The target was 5'-methylthioadenosine nucleosidase/S-adenosylhomocysteine nucleosidase from Pseudomonadota.

Target sequence: MNDTNTSGPIVVLTAIDNELKKERAPEGVEVIYTGVGKVNAAHVTALTVLALQPRLIVNYGTAGKIAHIHNGLVEVAHVIQRDMAAMPLAPRGRTPFAPEMDRLSSGFDGVVCGTGDSFVTAIDPWLVENSIDIVDMELFAIAHVSQRHAIPWRAFKFITDAADENAADHWNENVSNGEDLFWDAMKSIAR

Starting minibinder sequence: RIRYDFEAAEGDPQAEIRLAARVVANAHRLGEELTPEERAFIRKVARKNGNELLDMLAELLRQ

Folding the sequences together gives this model.
Amino acid sequence: MNDTNTSGPIVVLTAIDNELKKERAPEGVEVIYTGVGKVNAAHVTALTVLALQPRLIVNYGTAGKIAHIHNGLVEVAHVIQRDMAAMPLAPRGRTPFAPEMDRLSSGFDGVVCGTGDSFVTAIDPWLVENSIDIVDMELFAIAHVSQRHAIPWRAFKFITDAADENAADHWNENVSNGEDLFWDAMKSIAR
Amino acid sequence: RIRYDFEAAEGDPQAEIRLAARVVANAHRLGEELTPEERAFIRKVARKNGNELLDMLAELLRQ
Repeated sequence: MNDTNTSGPIVVLTAIDNELKKERAPEGVEVIYTGVGKVNAAHVTALTVLALQPRLIVNYGTAGKIAHIHNGLVEVAHVIQRDMAAMPLAPRGRTPFAPEMDRLSSGFDGVVCGTGDSFVTAIDPWLVENSIDIVDMELFAIAHVSQRHAIPWRAFKFITDAADENAADHWNENVSNGEDLFWDAMKSIAR
Repeated sequence: RIRYDFEAAEGDPQAEIRLAARVVANAHRLGEELTPEERAFIRKVARKNGNELLDMLAELLRQ
């Protein structure tokens, strides 16, 4: 049961300021930087909830694509933890002893994101077999903490690379290019 | 309940950051909800110095 504070701010969580500049945030929207990876993202998300009591948490960041989809801004429907590998205690992608939190849903249409603490430069067949469309390093942590605190979450990812041997160069070339698209998407959300 | 003087910190970003973090930490420690005035002050600080606010909050929670 969602008991949200409808007067709280919208908080946008982004790993680093190269991806999104906070100065463009409209009234009622705060940008906070998490740092890279699940540990940093979980830490900052939990403190954000404690300090700001957001009505909505939005993750924005960059992603590599696994699926044959166009580059650009996409919204995430579901996120899994692609690097959870505790076999035989649970299948890959599933946390042992906590099955209700294995696949997190925003409630919106979109792509499937696999979050893990690696920058993907070669496509692991498991990702394809499990229908993961994009990969990132923060979203699962943000979504997990948000759901534990009954705060709705949404996520938008700007696809910068194809998760191949050229991923780092493409990321560097494109890392800031999604900002205008993201703020355009936020106009209807921040209303 | 602690009564904070938000105007006394005005104009000094470091004082504002520390006060906002202290307000959050105290409410958490006492199991109390933040008041509308407290929330407004914290949001003002977070707008300009959100990451710094969270760093200070983490420090105060360790004490």

All structures and outcomes here were computed: each verdict came from a predicted interface, with no laboratory measurement behind it.

The first candidate, Arg47Leu, scored below the parent sequence. From the binder's second helix, Arg47 had hydrogen-bonded to the target backbone at Ala25, Pro26 and Val29, and had lain against the target's Glu30 in a salt bridge. Leucine still rested on Glu30 and made a main-chain hydrogen bond to it, but the other interactions disappeared. Exposed backbone carbonyls beside an acid suit a positively charged group with several hydrogen-bond donors, which probably explains why a hydrocarbon side chain fell short.

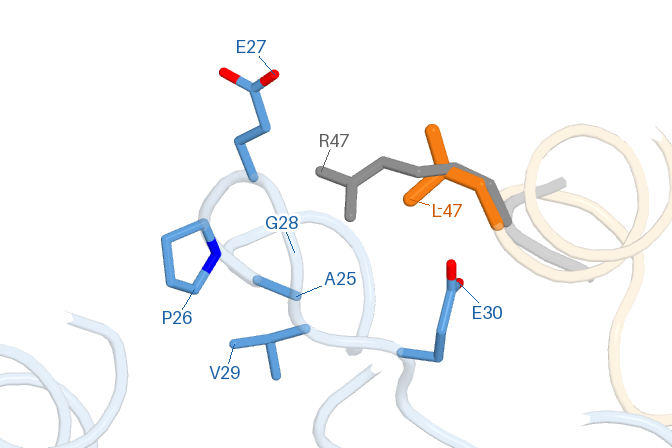
Arg47Leu beside target residues Ala25 to Glu30, with the old side chain in gray, the new one in orange and the target's residues in blue. Only one of the repeated predictions is pictured each time, with dashes for its possible hydrogen bonds; some don't hold up in repeat predictions, and the text doesn't count them.

Arg43Ser/Asn51Ser was far less likely to bind than the parent sequence, by the model. Arg43, in the second helix, had donated a hydrogen bond to the backbone of the target's Ser7 and leaned on its Pro9. Asn51, in the third helix, had bonded to the backbone of the target's Tyr33 and nestled against that residue. The serines only grazed the target, and the binder's Leu54 also lost contact with the target's Thr48. Serine is polar but was apparently too short to bridge these gaps, although the loss could not be divided between the two substitutions.

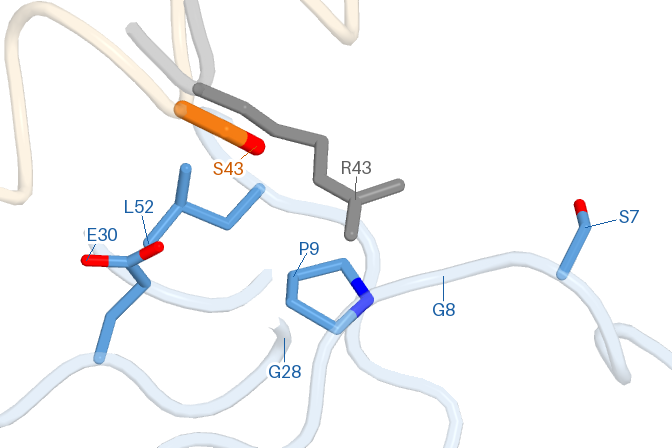
Arg43Ser, with target residues including Ser7, Pro9, Glu30 and Leu52.

With Arg43Gln/Asn49Thr, the design scored below the parent sequence. Glutamine preserved the contact with the target's Pro9 but not the hydrogen bond to its Ser7. Position 49, in a binder loop, only brushed the target's Lys22 as either asparagine or threonine. Two contacts went missing elsewhere: the main-chain hydrogen bond from the binder's Lys48 to Lys22, and the packing of its Leu54 against the target's Ile32. Either substitution might have shifted how the binder sat.

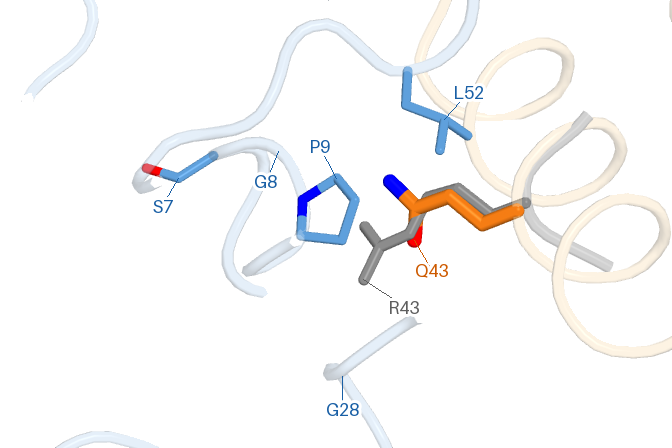
Arg43Gln near the target's Ser7, Gly8 and Pro9.

The model rated Arg47Pro less likely to bind than the parent sequence. The arginine's hydrogen bonds and salt bridge gave way to a glancing contact with the target's Glu30. The neighboring binder residue, Lys48, picked up contacts with the target's Glu23, Ala25 and Glu30, while the binder's Arg43 and Ala46 came away from the target's Pro9 and Leu52. Proline has no donor to offer and tends to distort helices, so the new lysine contacts may have reflected a rearrangement that cost more than it recovered.

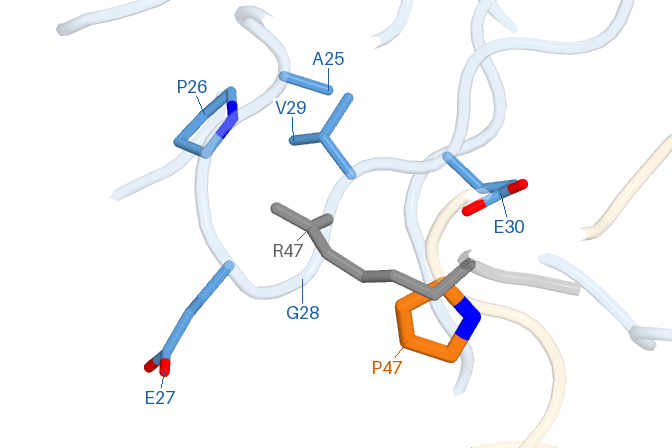
Arg47Pro and the target segment from Ala25 to Glu30.

Arg3Thr scored above the parent sequence. Position 3 lay in a loop near the binder's amino terminus, and neither residue made lasting contact with the target, so the contacts did not explain the gain. An effect on the binder's own conformation or charge was possible. This candidate became the parent sequence.

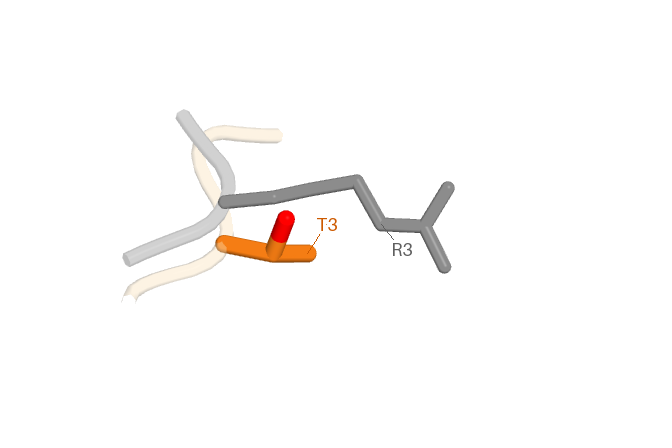
Arg3Thr, with no target residue close enough to be drawn.

Met56Ala scored about level with the parent sequence. Although it belonged to the third helix, position 56 did not engage the target before or after the change. Alanine suits a helix, and the methionine side chain seemed dispensable. The parent sequence stayed as it was.

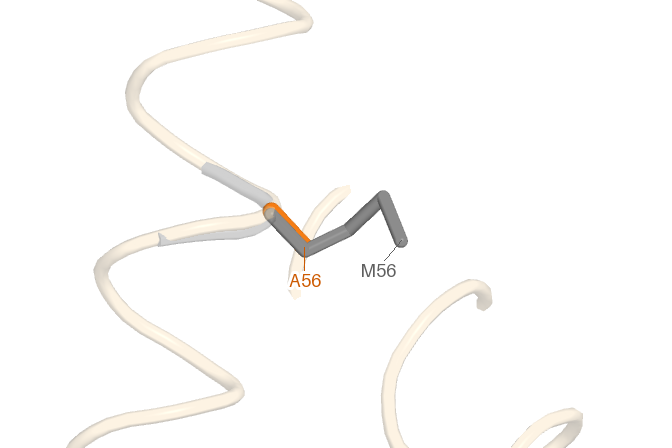
Met56Ala, with no target residue within drawing range.

Arg39Asn/Arg47Ser came out less likely to bind than the parent sequence, according to the model. In the parent, Arg39 of the second helix had hydrogen-bonded to the target's Gln53, which asparagine scarcely reached. Ser47 bonded to the target's Glu30 through both main chain and side chain, but lost the salt bridge and the bonds to the backbone of Ala25, Pro26 and Val29. The result fitted a need for length and charge at position 47, though the change at 39 could have contributed.

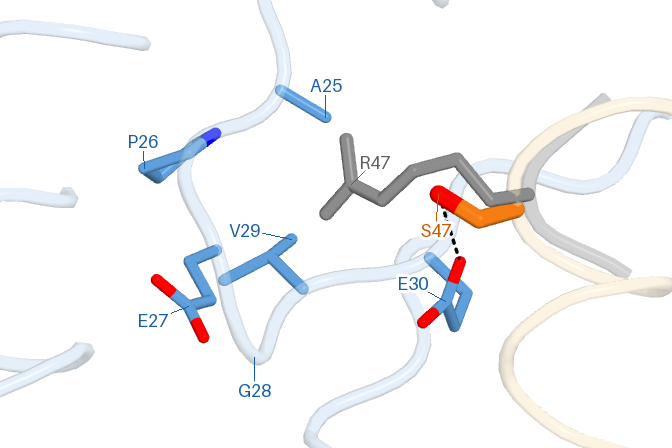
Arg47Ser facing the target's Ala25, Pro26, Val29 and Glu30.

Arg22Glu/Arg29Tyr was more likely to bind than the parent sequence, by the model. Both positions were in the binder's first helix, and neither held a steady contact with the target in either form. The pair lowered the binder's net charge by three units, which might have eased repulsion within the helix or with the target, but the contacts offered no explanation and neither substitution was tested alone. Both were carried forward alongside Arg3Thr.

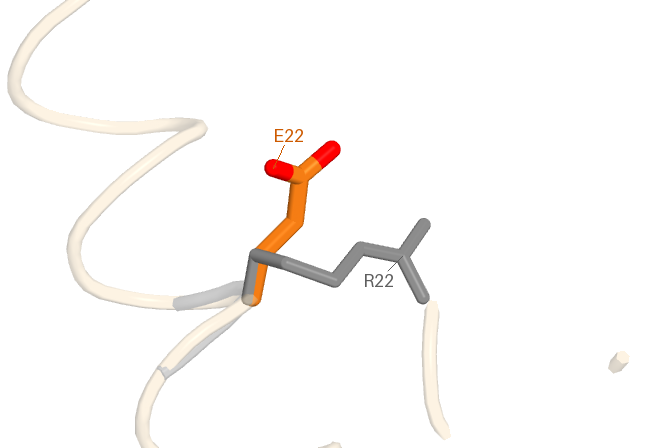
The binder's Arg22Glu, with no target residue near enough to appear.

The candidate Ile42Tyr/Arg47Phe scored far below the parent sequence. Ile42, in the second helix, had sat at the fringe of the target's Ala51 and Leu52, while Arg47 had held its usual polar network. With both aromatic rings in place, the model could no longer position the binder reliably. Phenylalanine cannot supply the arginine's hydrogen bonds, and tyrosine may have crowded the interface, but there were no dependable new contacts to confirm either idea.

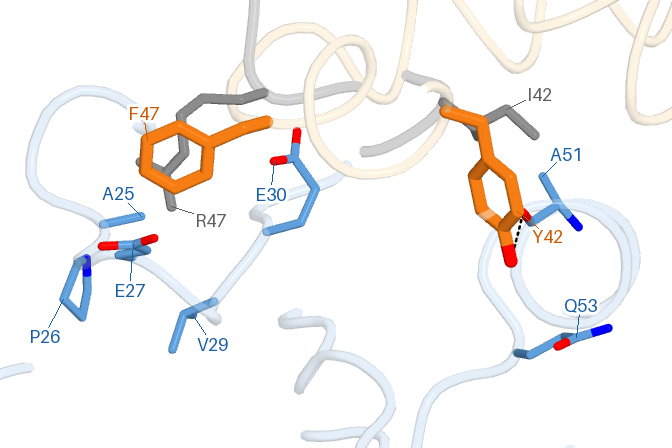
Arg47Phe and Ile42Tyr, with target residues including Ala25, Pro26, Glu30, Ala51 and Gln53.

Arg47Leu, now made on the updated parent sequence, scored below it. As before, leucine kept a foothold on the target's Glu30 while giving up the salt bridge and the bonds to the backbone of Ala25, Pro26 and Val29. The gains made away from the interface had evidently not reduced the dependence on this arginine.

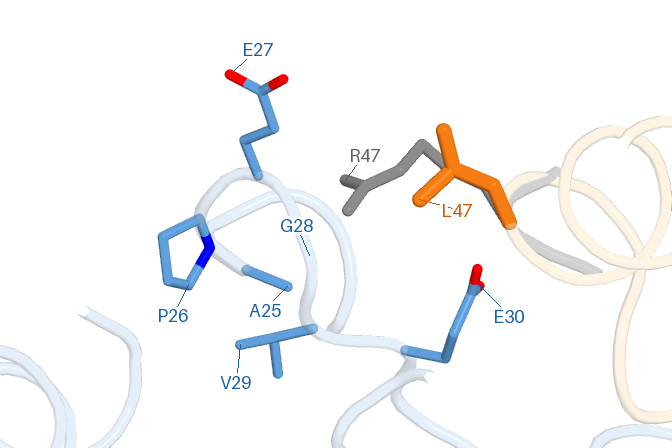
Arg47Leu alongside the target's Ala25, Pro26, Val29 and Glu30.

By the model, Arg39Lys/Leu61Ile was about as likely to bind as the parent sequence. Lysine turned the hydrogen bond with the target's Gln53 into a faint contact. Near the end of the third helix, Leu61 had skimmed the target's Leu47 and Leu50, and isoleucine skimmed only Leu50. Both positions appeared peripheral, at least for such conservative changes, and the substitutions were not kept.

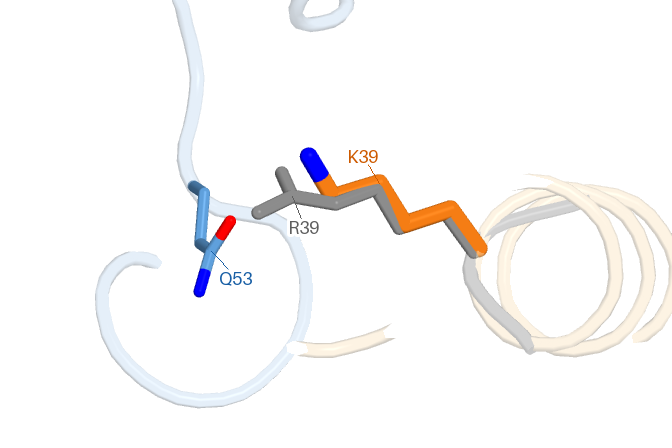
Arg39Lys next to the target's Gln53.

Arg39Thr/Ala46Leu dropped the score far below that of the parent sequence. Threonine lost touch with the target's Gln53, while Leu46, in the second helix, met the target's Leu52 as alanine had. The binder's Leu34 gained contact with Gln53, and its Arg43 formed a salt bridge with the target's Glu30. However, three hydrogen bonds broke, those linking the binder's Arg43, Arg47 and Lys48 to the target's Ser7, Ala25 and Lys22, respectively. Since the Gln53 bond had just been lost without penalty, a plausible reading was that the larger leucine displaced the helix, though it was not tested alone.

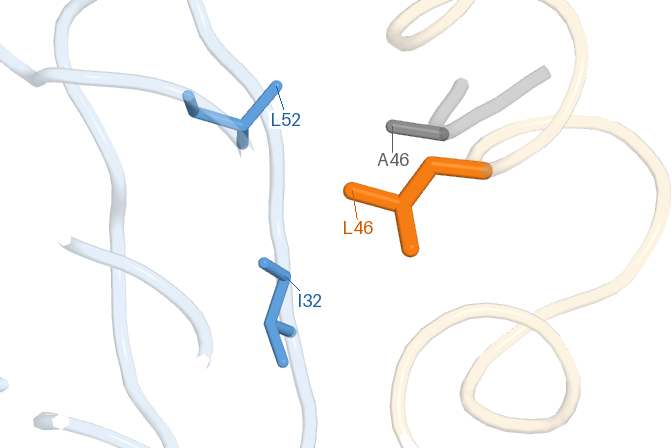
Ala46Leu with the target's Ile32 and Leu52.

For Ile42Val/Leu54Lys, the model found binding far less likely than for the parent sequence. Leu54, in the third helix, had fitted against the target's Ile32, Leu47 and Thr48, whereas Ile42 had made only marginal contact with its Ala51 and Leu52. No trustworthy arrangement of the complex emerged after the change. Burying a charged lysine in a largely nonpolar patch seemed the likelier cause, but the smaller valine might also have loosened the binder's fold.

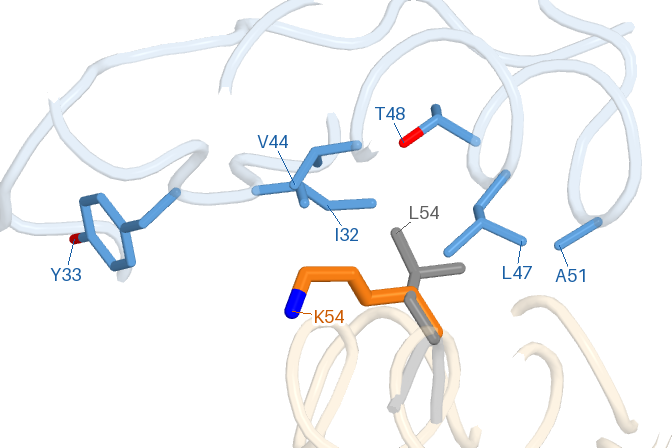
Leu54Lys among target residues including Ile32, Val44, Leu47 and Thr48.

Val24Tyr/Leu57Gly scored far below the parent sequence. In the first helix, tyrosine retained the valine's contacts with the target's Leu50 and Ala51. In the third, glycine gave up the leucine's contact with the target's Leu47. Glycine both removes hydrophobic surface and destabilizes helices, making it a reasonable suspect, although strain from the bulky tyrosine could not be excluded.

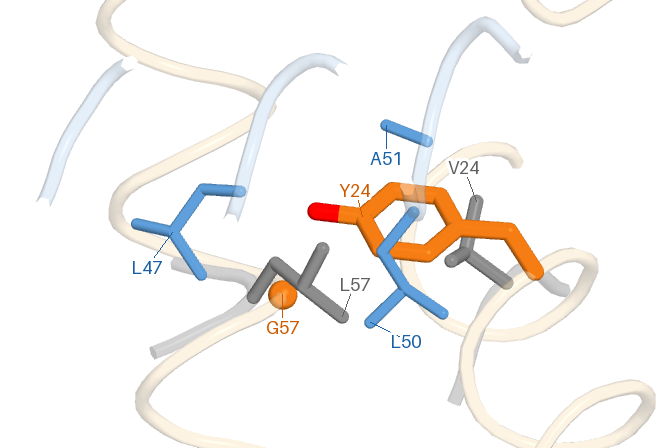
Val24Tyr and Leu57Gly with the target's Leu47, Leu50 and Ala51.

The model judged Lys48Val/Met56Ala more likely to bind than the parent sequence. At the end of the second helix, Val48 kept the hydrogen bond to the target's Lys22, which relied on the binder's main chain and so needed no particular side chain. Position 56 remained clear of the target. Because Met56Ala alone had been neutral on an earlier parent, Lys48Val was the more probable source of the gain. No new contact accounted for it, but removing a positive charge beside Lys22 may have relieved repulsion. Both substitutions entered the parent sequence.

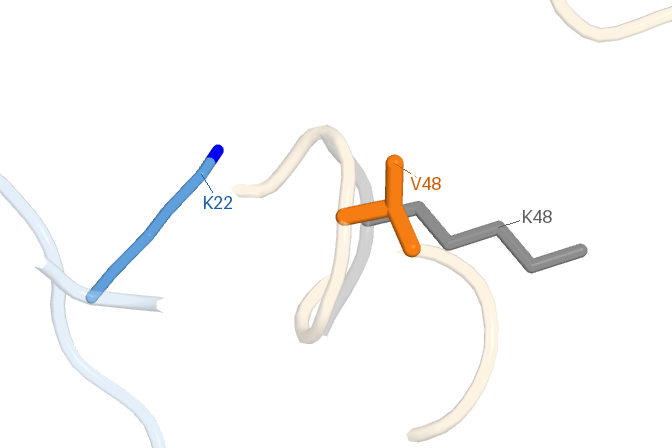
Lys48Val beside the target's Lys22.

Gly50Leu left the design far less likely to bind than the parent sequence, by the model. Gly50, at the start of the third helix, had lightly touched the target's Ile32, and with leucine there the binder's placement became uncertain. This single substitution suggested that the position had little room for bulk, or needed a backbone shape that glycine adopts more readily.

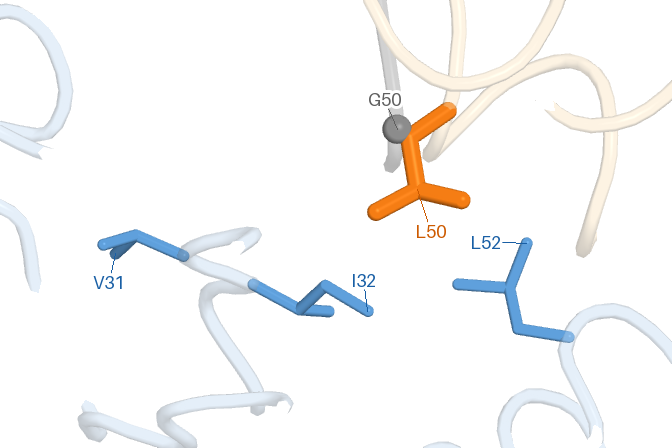
Gly50Leu near the target's Val31, Ile32 and Leu52.

Arg47Trp/Gly50Asn scored far below the parent sequence. Tryptophan traded the arginine's whole network for contact with the target's Glu27. Asn50 hydrogen-bonded to the target's Lys22, Glu30 and Val31 backbone and rested against its Ile32, so a polar side chain could be accommodated there. Meanwhile, the binder's Val48 lost its bond to Lys22, and its Asn51 no longer packed against the target's Tyr33. The new bonds apparently did not make up for these losses, and the separate effect of Asn50 remained unknown.

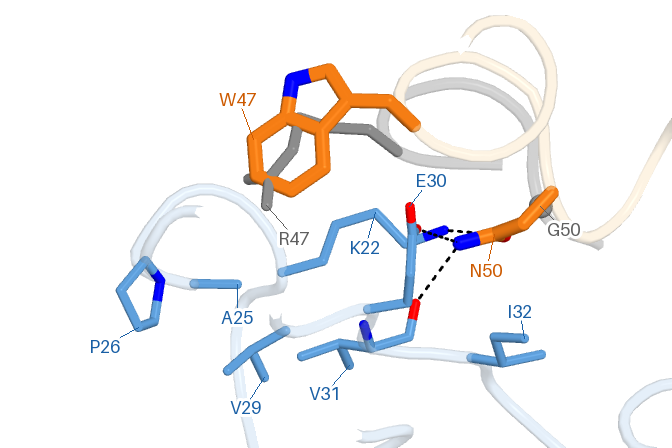
Arg47Trp and Gly50Asn, with target residues including Lys22, Glu30, Val31 and Ile32.

The best design overall was Arg3Thr/Arg22Glu/Arg29Tyr/Lys48Val/Met56Ala, which scored far above the starting sequence and had a confidently predicted interface.

Final sequence: RITYDFEAAEGDPQAEIRLAAEVVANAHYLGEELTPEERAFIRKVARVNGNELLDALAELLRQ

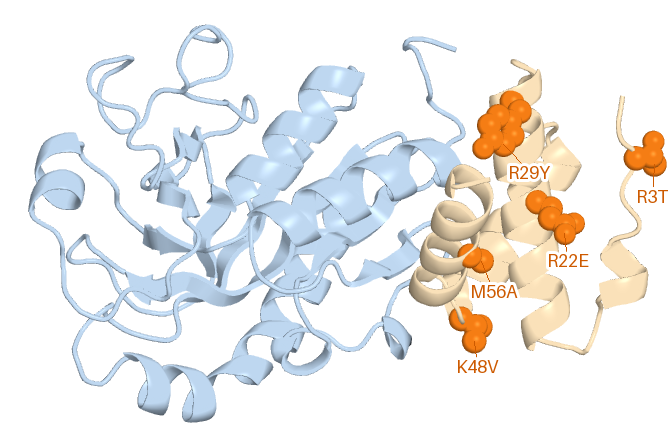
The whole final complex, with the target in pale blue, the binder in pale orange and the side chains that differ from the start as orange spheres.

The predictions favored a binder that joined a polar anchor to a hydrophobic patch. The best-supported anchor was Arg47, reaching the target's Glu30 and the backbone of Ala25, Pro26 and Val29; every candidate that replaced it scored lower. Paired substitutions also pointed to keeping Arg43 against the target's Pro9 and Asn51 on its Tyr33. For the patch, the model favored aliphatic side chains: Leu54 against the target's Ile32, Leu47 and Thr48, Leu57 against its Leu47 and Leu50, and Val24 against its Leu50 and Ala51. The binder's His28 also lay on Leu50 but was never varied.

Small residues appeared safest at binder positions 46 and 50, and an uncharged valine suited position 48, where the main chain bonded to the target's Lys22. The changes to avoid, as far as these mostly paired candidates showed, were added bulk at 46 or 50, charge at 54, glycine at 57 and any loss of Arg47. Every predicted gain came with the removal of arginine or lysine side chains that made no steady target contact, so the model favored keeping positive charge where it had a partner on the target and trimming it elsewhere.